# Fitting a nanobody to a Pseudomonas RelE/ParE family toxin

The surface this nanobody covers takes in the target's N-terminal strand and the neighboring helices, where hydrophobic side chains lie among acidic and basic ones. The target is a RelE/ParE family toxin from a Pseudomonas type II toxin-antitoxin system.

Target sequence: MKVRFRPEAELELTEARDWYAACAPGLGREFLRALDTCLEGVLLYPQAHPLVHGEVRRALFRQFPYSLTFRIETDGILVISCRHYRQKPISRA

Starting nanobody: ELQLVESGGGLVQAGGSLTVSCAASGFKFSFWSMGWSRQAPGKERELVAYIDPDGVTKYEDTVKGRFTISRDNAKNTLYLQMNSLKPEDTAMYYCARSYSTTLSLGYWGQGTQVTVSG

Structure prediction before any mutation:
């Protein structure tokens, strides 16, 4: 199963990592570790994650107030967004 | 846990060839896009080459035709074959698990030094 990212998701992840890195030493790395943990859960049980609209599903980070949205594809997953819980839901697919 | 270990760097004369490799562990290598980046002293790190899980490649324009990225999913190993090396290719070369076709996000190894003398 393969992992791909939309350019928008790459930017959102980079901005979040950089924000945490500016908050405290090592916190950007902890954010990326949380991303890896979240993605491991998505890859293991992609269909266990709730639909939010259309074919788009959401997975929550542990210990950070962020979630991923993703779509299941024939041979993997496509990560569509990474957003803070207080941001409005997006309709991007 | 997650480890990327580069090797194969060294000193080579201009016009020569060199292969660097990256041993990966701690993740499912075949699921991920991989890449090579490089950083010369005093310069920003730049993407050199990228390969997705299906073997589809992309190259930075200045290395296209001279460098070849490849992967062996059975051995969890990423390769960069560098031909027709130039002094401007001198840099620390980093293996990366990439979330992106740019240098913005991902995990990097410790790097392996490639030095091209004229």
């Amino acid at each position: 199963m393969k992992v791909r990212f939309r350019p928008e998701a790459e930017l959102e992840l980079t901005e979040a990592r950089d924000w945490y890195a500016a908050c405290a030493p090592g916190l950007g790395r902890e954010f990326l570790r949380a991303l890896d943990t979240c993605l491991e859960g998505v890859l293991l049980y992609p269909q266990a994650h709730p639909l939010v609209h259309g074919e788009v599903r959401r997975a929550l980070f542990r210990q950070f107030p962020y979630s991923l949205t993703f779509r299941i594809e024939t041979d993997g997953i496509l990560v569509i967004s990474c957003r803070h819980y207080r941001q409005k839901p997006i309709s991007r697919a | 846990e997650l480890q990327l270990v580069e090797s194969g760097g060294g000193l080579v004369q201009a016009g020569g060839s060199l292969t660097v490799s990256c041993a990966a562990s701690g993740f499912k290598f075949s699921f991920w896009s991989m890449g090579w980046s490089r950083q010369a002293p005093g310069k920003e790190r730049e993407l050199v080459a990228y390969i997705d899980p299906d073997g589809v490649t992309k190259y930075e324009d200045t290395v296209k035709g001279r460098f070849t990225i490849s992967r062996d999913n059975a051995k969890n190993t990423l390769y960069l074959q560098m031909n027709s090396l130039k002094p401007e290719d001198t840099a620390m070369y980093y293996c990366a698990r990439s979330y992106s076709t740019t240098l913005s996000l991902g995990y990097w190894g410790q790097g392996t030094q490639v030095t091209v003398s004229g």

All structures and binding effects here are computed, not measured. Residues are numbered sequentially along each chain, not by an antibody scheme. Each design is made from and compared with the current lead, initially the starting nanobody, which cannot be reliably placed on the toxin.

Design 1. G106P, in the binder's CDR3 loop, scores level with the start. The nanobody now takes a defined position, with Pro106 against the toxin's Arg29 and Leu32, but those contacts bring no clear advantage and the swap is not kept.

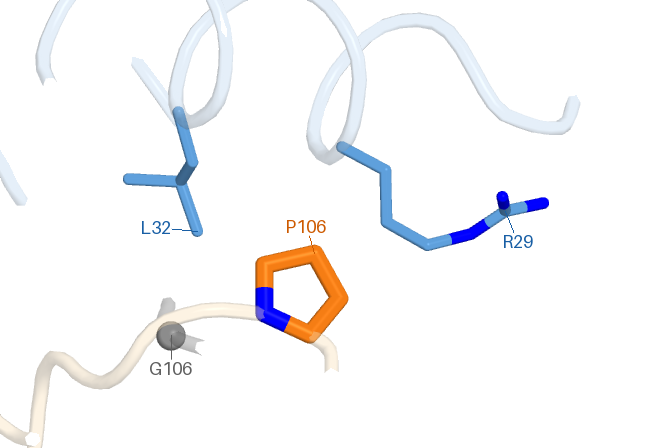
G106P beside target Arg29 and Leu32, with the old binder overlaid on the new pose (old side chain gray, new orange, target residues blue). The close-ups each come from a single predicted structure, whose polar contacts are dashed; the text goes by what most predictions agree on, which may be fewer bonds.

Design 2. F31L in CDR1, with R97K and Y99F in CDR3, leaves predicted affinity about the same. These fairly conservative swaps do not settle where the nanobody sits, and the start remains the current lead.

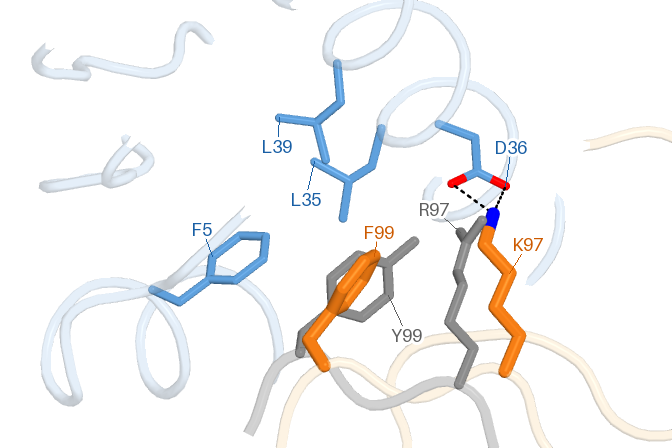
Y99F and R97K with target Phe5, Leu35, Asp36 and Leu39.

Design 3. R97Q, Y99H and S100G are predicted to impair binding. CDR3 loses a positive charge and some aromatic bulk, but without a dependable model of either complex, no contact explains the drop.

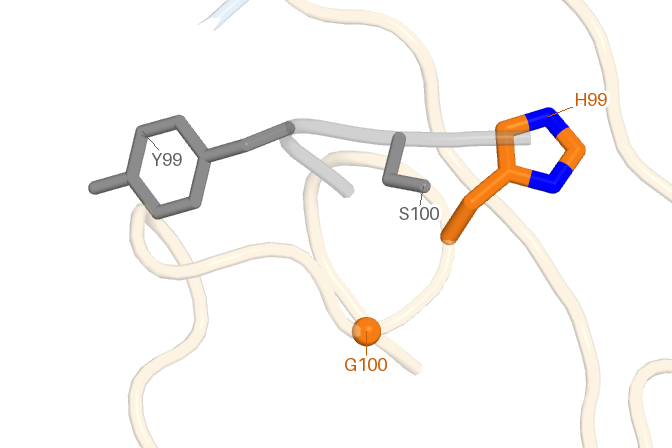
Y99H and S100G, with the old binder overlaid on the new pose and no target residue near enough to draw.

Design 4. P53Q in CDR2, with Y99K and L105F in CDR3, scores below the start. Placement is still uncertain, so the cause is unclear.

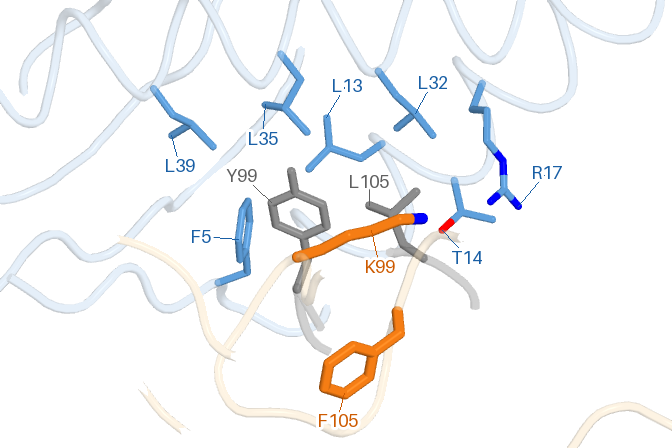
Y99K and L105F with target Phe5, Leu13, Thr14, Arg17, Leu32, Leu35 and Leu39.

Design 5. Y107K makes little difference to predicted binding. Trading this CDR3 ring for a flexible, positive side chain leaves the binding mode unresolved, and the swap is dropped.

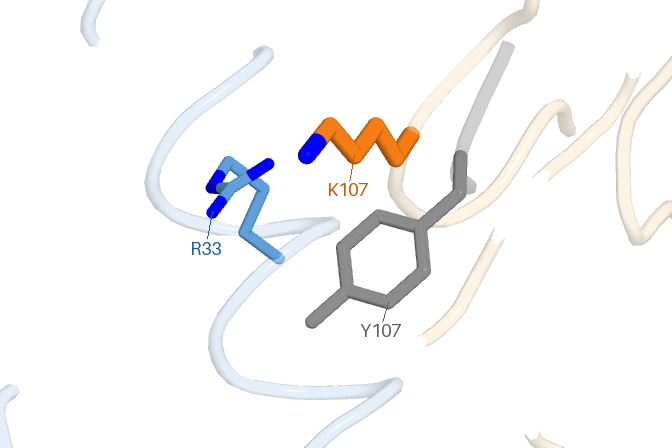
Y107K near target Arg33, with the old binder overlaid on the new pose.

Design 6. S104E and G106P are predicted to stabilize the complex, and this becomes the current lead. Pro106 again rests on the toxin's Arg29 and Leu32, while Glu104 only grazes Leu32. Since proline alone makes no difference in design 1, glutamate appears to help in its company. Its charge may suit the site's arginines, though no salt bridge to it is seen.

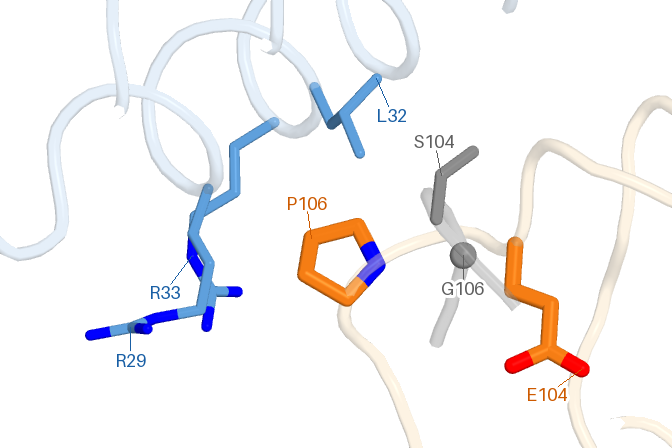
G106P and S104E with target Arg29, Leu32 and Arg33, the old binder overlaid on the new pose.

Design 7. With F31Y, K58T and S100G, predicted affinity rises, and all three carry forward. Tyr31 keeps phenylalanine's packing on target Met1 and its backbone hydrogen bond with Val3, while CDR2 position 58 has no lasting target contact either way. Gly100 gives up most of serine's packing on target Glu10, and the binder's Thr101 backbone gains a hydrogen bond to that glutamate. Glycine may let the loop settle there, but no swap is tested alone.

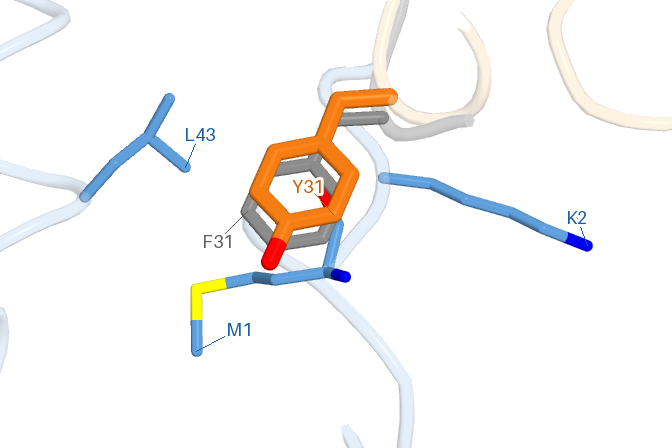
F31Y with target Met1, Lys2 and Leu43.

Design 8. Y31M, Y99K and P106E score far below the current lead. In the lead, Tyr31 lies against the toxin's Met1, Tyr99 against Phe5, and Pro106 against Arg29, Leu32 and Arg33. With these rings replaced by flexible chains, no reliable pose remains, plausibly because so much shaped packing goes at once.

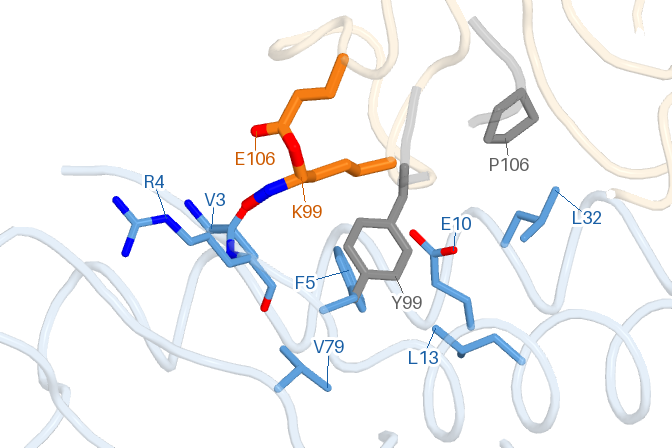
Y99K and P106E with target residues including Phe5, Glu10, Leu13 and Leu32.

Design 9. Y31W, G100I and T101L are expected to give a much weaker binder, and its position becomes uncertain. Each swap adds bulk, which could crowd either the contact with target Met1 or the turn where Thr101 bonds to target Glu10.

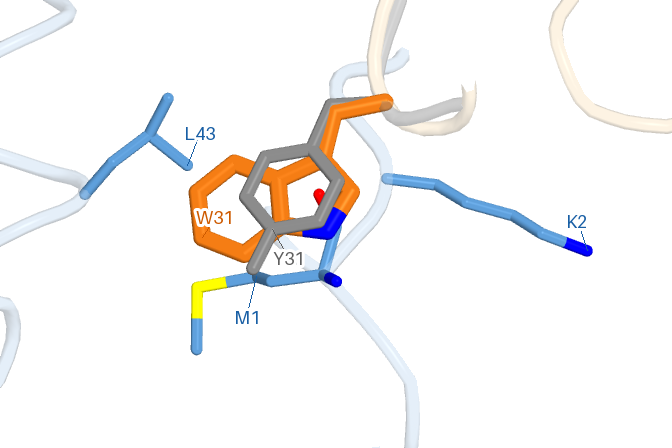
Y31W overlaid on the earlier pose, with target Met1, Lys2 and Leu43.

Design 10. After S30T, L105V and P106I, predicted affinity falls sharply, and the model loses its defined arrangement. In the lead, Ser30 of CDR1 only brushes target Lys2, and Leu105 skims Leu32 and Asp36. Losing the more closely packed, rigid Pro106 is a plausible cause, though unproven.

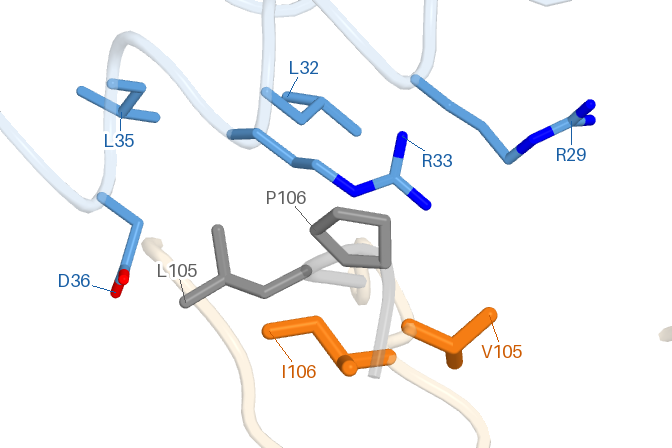
P106I and L105V overlaid on the earlier pose, with target Arg29, Leu32, Arg33, Leu35 and Asp36.

Design 11. L105G is predicted to improve binding greatly and becomes the current lead. Leucine makes only glancing contact with target Leu32 and Asp36, and glycine just reaches Leu32. The gains lie elsewhere in CDR3: Tyr99 hydrogen-bonds to the toxin's Leu32 backbone, Leu103 meets Thr14, and the Pro106 backbone bonds to Arg29. Glycine's small size and backbone freedom probably let its neighbors seat better.

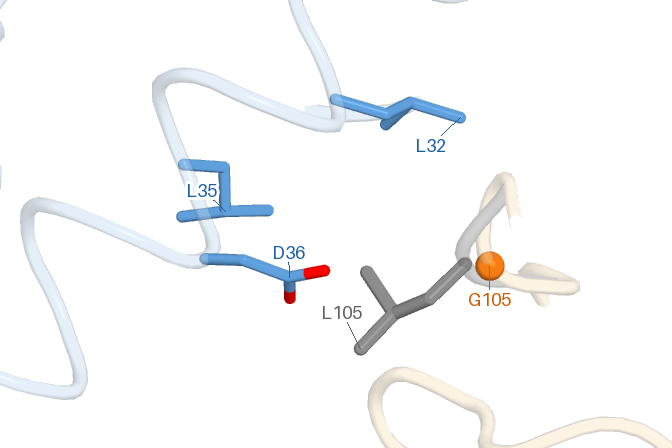
L105G with target Leu32, Leu35 and Asp36.

Design 12. Y99W is predicted to destabilize the complex. Tyr99 nestles among target Phe5, Leu32, Leu35, Asp36 and Leu39, hydrogen-bonding to Asp36 and the Leu32 backbone. Tryptophan keeps most of the packing but loses Leu39 and those bonds, suggesting that this spot suits tyrosine's size and hydroxyl. Elsewhere, binder Asp54 gains packing on Lys2, but Tyr31 loses a hydrogen bond to Met1 and Leu103 leaves Thr14.

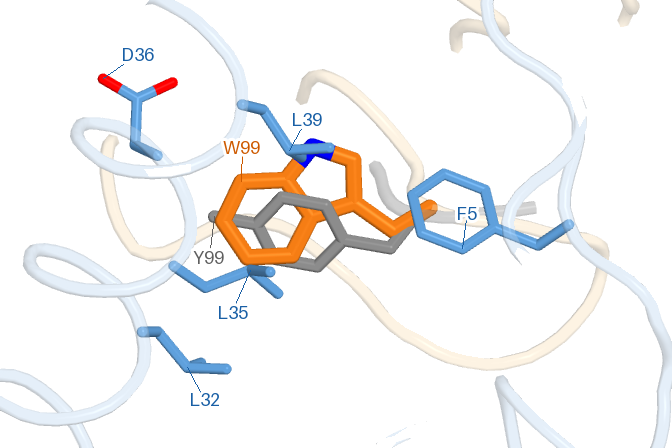
Y99W with target Phe5, Leu32, Leu35, Asp36 and Leu39.

Design 13. V56T, T57A and E104S score below the current lead. The CDR2 positions 56 and 57 never steadily engage the toxin, and position 104 only grazes its Leu32 in either form. The effect looks indirect: Tyr31 and Tyr99 lose their hydrogen bonds to the target backbone, and Tyr99 slips off Leu39.

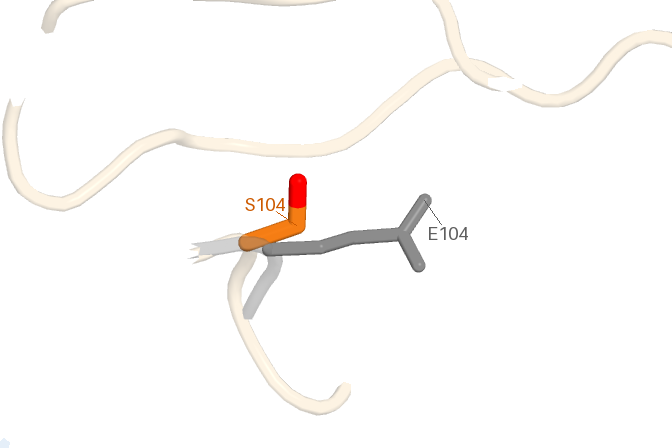
E104S, with no target residue near enough to draw.

Design 14. Y31F, G100S and P106G, all returns to starting residues, are predicted to impair binding severely. Phe31 contacts target Met1 and Leu43 but lacks the hydrogen bonds to Met1 and Val3. Ser100 presses on target Glu10, while Thr101 and Thr102 lose their backbone bonds to it. Gly106 hydrogen-bonds to target Arg29, Arg33 and Asp36 but gives up proline's packing. The blame cannot be divided among the swaps.

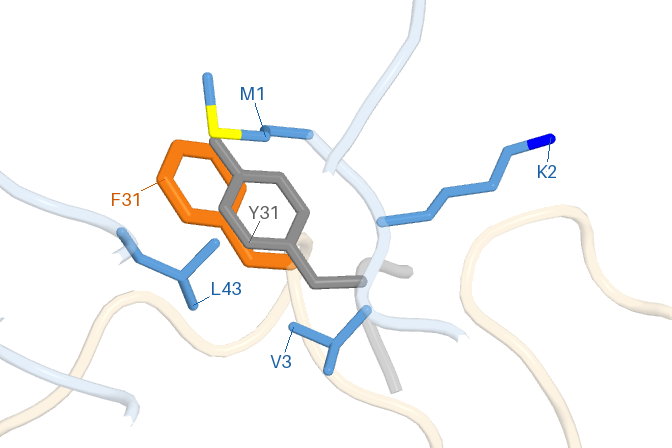
Y31F with target Met1, Lys2, Val3 and Leu43.

Design 15. S33T, S98L and Y107N score above the current lead and are kept. CDR1 position 33 still has no steady target contact, Leu98 newly brushes target Phe5, and Asn107 trades tyrosine's packing on Arg33 for a light touch on Asp36. Binder Trp32 gains packing on Phe5, as does Pro106 on Arg29. That may outweigh the hydrogen bonds that Tyr31 and Tyr99 lose to the Met1 and Leu32 backbones.

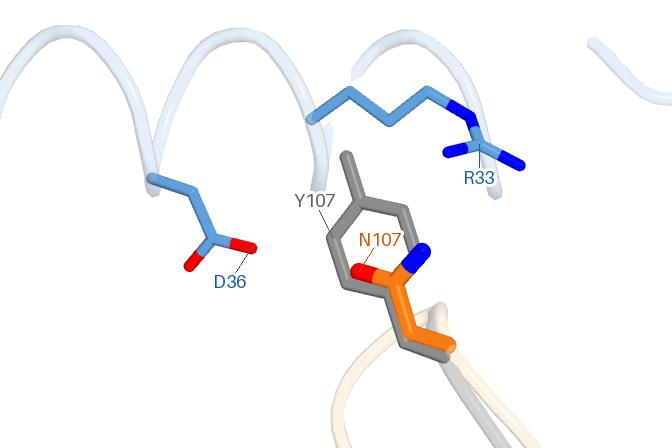
Y107N with target Arg33 and Asp36.

Design 16. D54E leaves predicted affinity essentially unchanged and is not kept. Either acid in this CDR2 position lies against target Lys2 and forms salt bridges with Lys2 and Arg4. The longer glutamate also approaches the like-charged target Asp75, with no evident net effect.

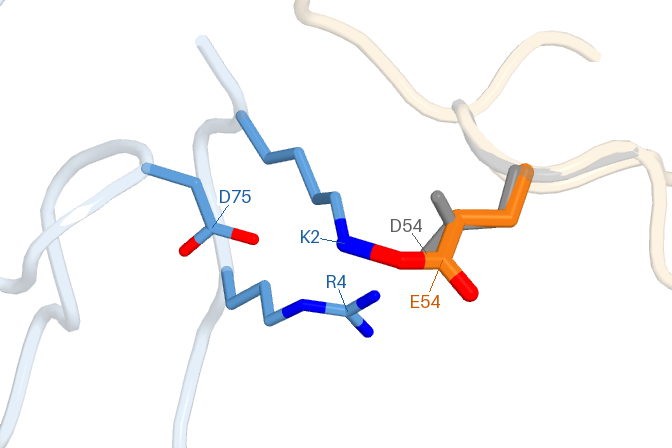
D54E with target Lys2, Arg4 and Asp75.

Design 17. With G100R, T102S and L103D, the nanobody is expected to be a far weaker binder and can no longer be placed reliably. In the lead, Gly100 skims target Phe5 and Glu10, Thr102 hydrogen-bonds to Glu10, and Leu103 covers Leu13 and Thr14. Arginine may crowd the turn, and aspartate probably suits leucine's nonpolar contact poorly.

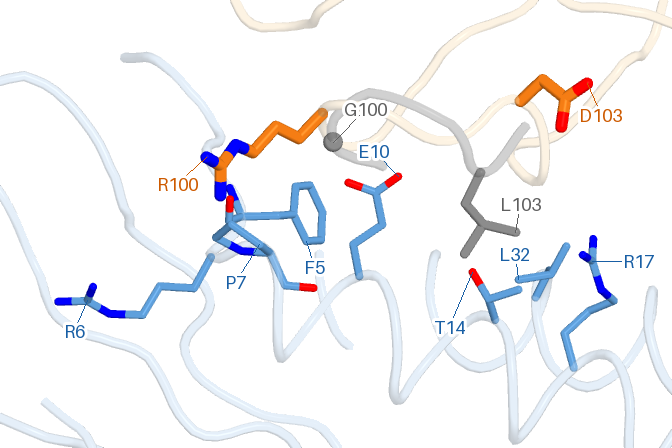
L103D and G100R overlaid on the earlier pose, with target residues including Phe5, Glu10, Thr14 and Arg17.

Design 18. L98Y, L103G and E104S are predicted to destabilize the complex greatly, and the binder shifts. Position 98 loses its touch on target Phe5, and Leu103's packing on Leu13 and Thr14 disappears. Gly103 and Ser104 hydrogen-bond to target Glu10, and Ser104 also to Thr14. Tyr99 leaves target Leu32, Asp36 and Leu39 for Leu13 and the Phe5 backbone. The new contacts apparently fail to repay those lost.

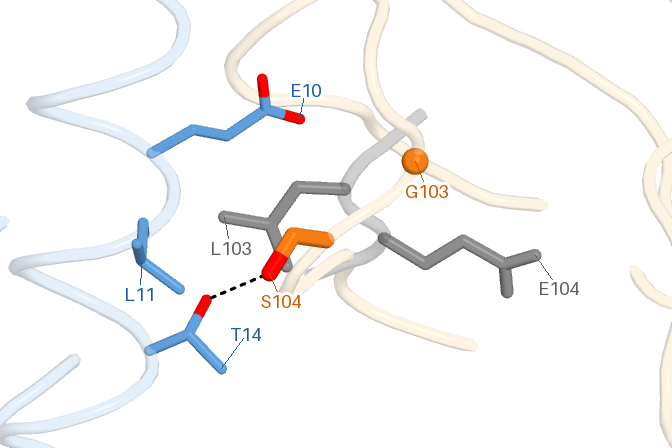
L103G and E104S with target Glu10, Leu11 and Thr14, the old binder overlaid on the new pose.

The best overall is design 15, which carries F31Y, S33T, K58T, S98L, S100G, S104E, L105G, G106P and Y107N. It scores far above the start, and its interface is modelled with confidence.

Final nanobody: ELQLVESGGGLVQAGGSLTVSCAASGFKFSYWTMGWSRQAPGKERELVAYIDPDGVTTYEDTVKGRFTISRDNAKNTLYLQMNSLKPEDTAMYYCARLYGTTLEGPNWGQGTQVTVSG

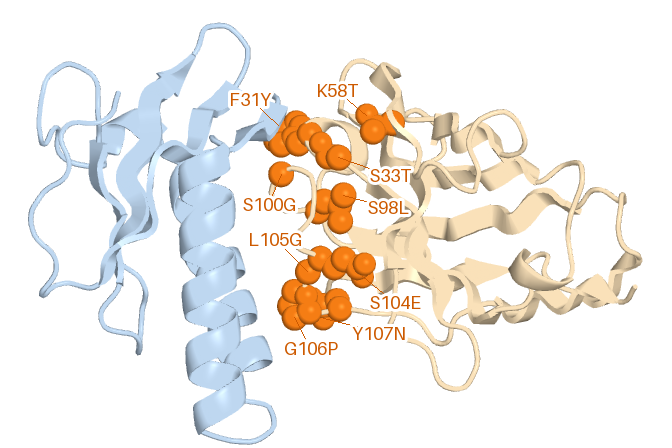
The whole final complex, with the target pale blue, the binder pale orange and side chains that differ from the start as orange spheres.

The predictions favor a binder that sets aromatic rings on the toxin's hydrophobic patch. Tyr99 sits among Phe5, Leu32, Leu35 and Leu39 while hydrogen-bonding to Asp36. Trp32 covers Val3, Phe5 and Leu39, and Tyr31 lies on Met1 and Leu43 while pairing with the Val3 backbone. Complementary charges flank them: an acid at binder position 54 for target Lys2 and Arg4, and binder Arg97 for target Asp36.

Along CDR3, the favored design has Thr101 and Thr102 hydrogen-bonding to target Glu10, a nonpolar Leu103 on Leu13 and Thr14, and Pro106 against Arg29, Leu32 and Arg33. Glycine at 105 is the clearest single gain, Glu104 appears to help alongside Pro106, and glycine at 100 is supported only in combination. The predictions argue against tryptophan at 99 and leucine at 105. Less specifically, they disfavor combinations that add bulk at 100 and 101 or strip the packing from 99, 103 and 106.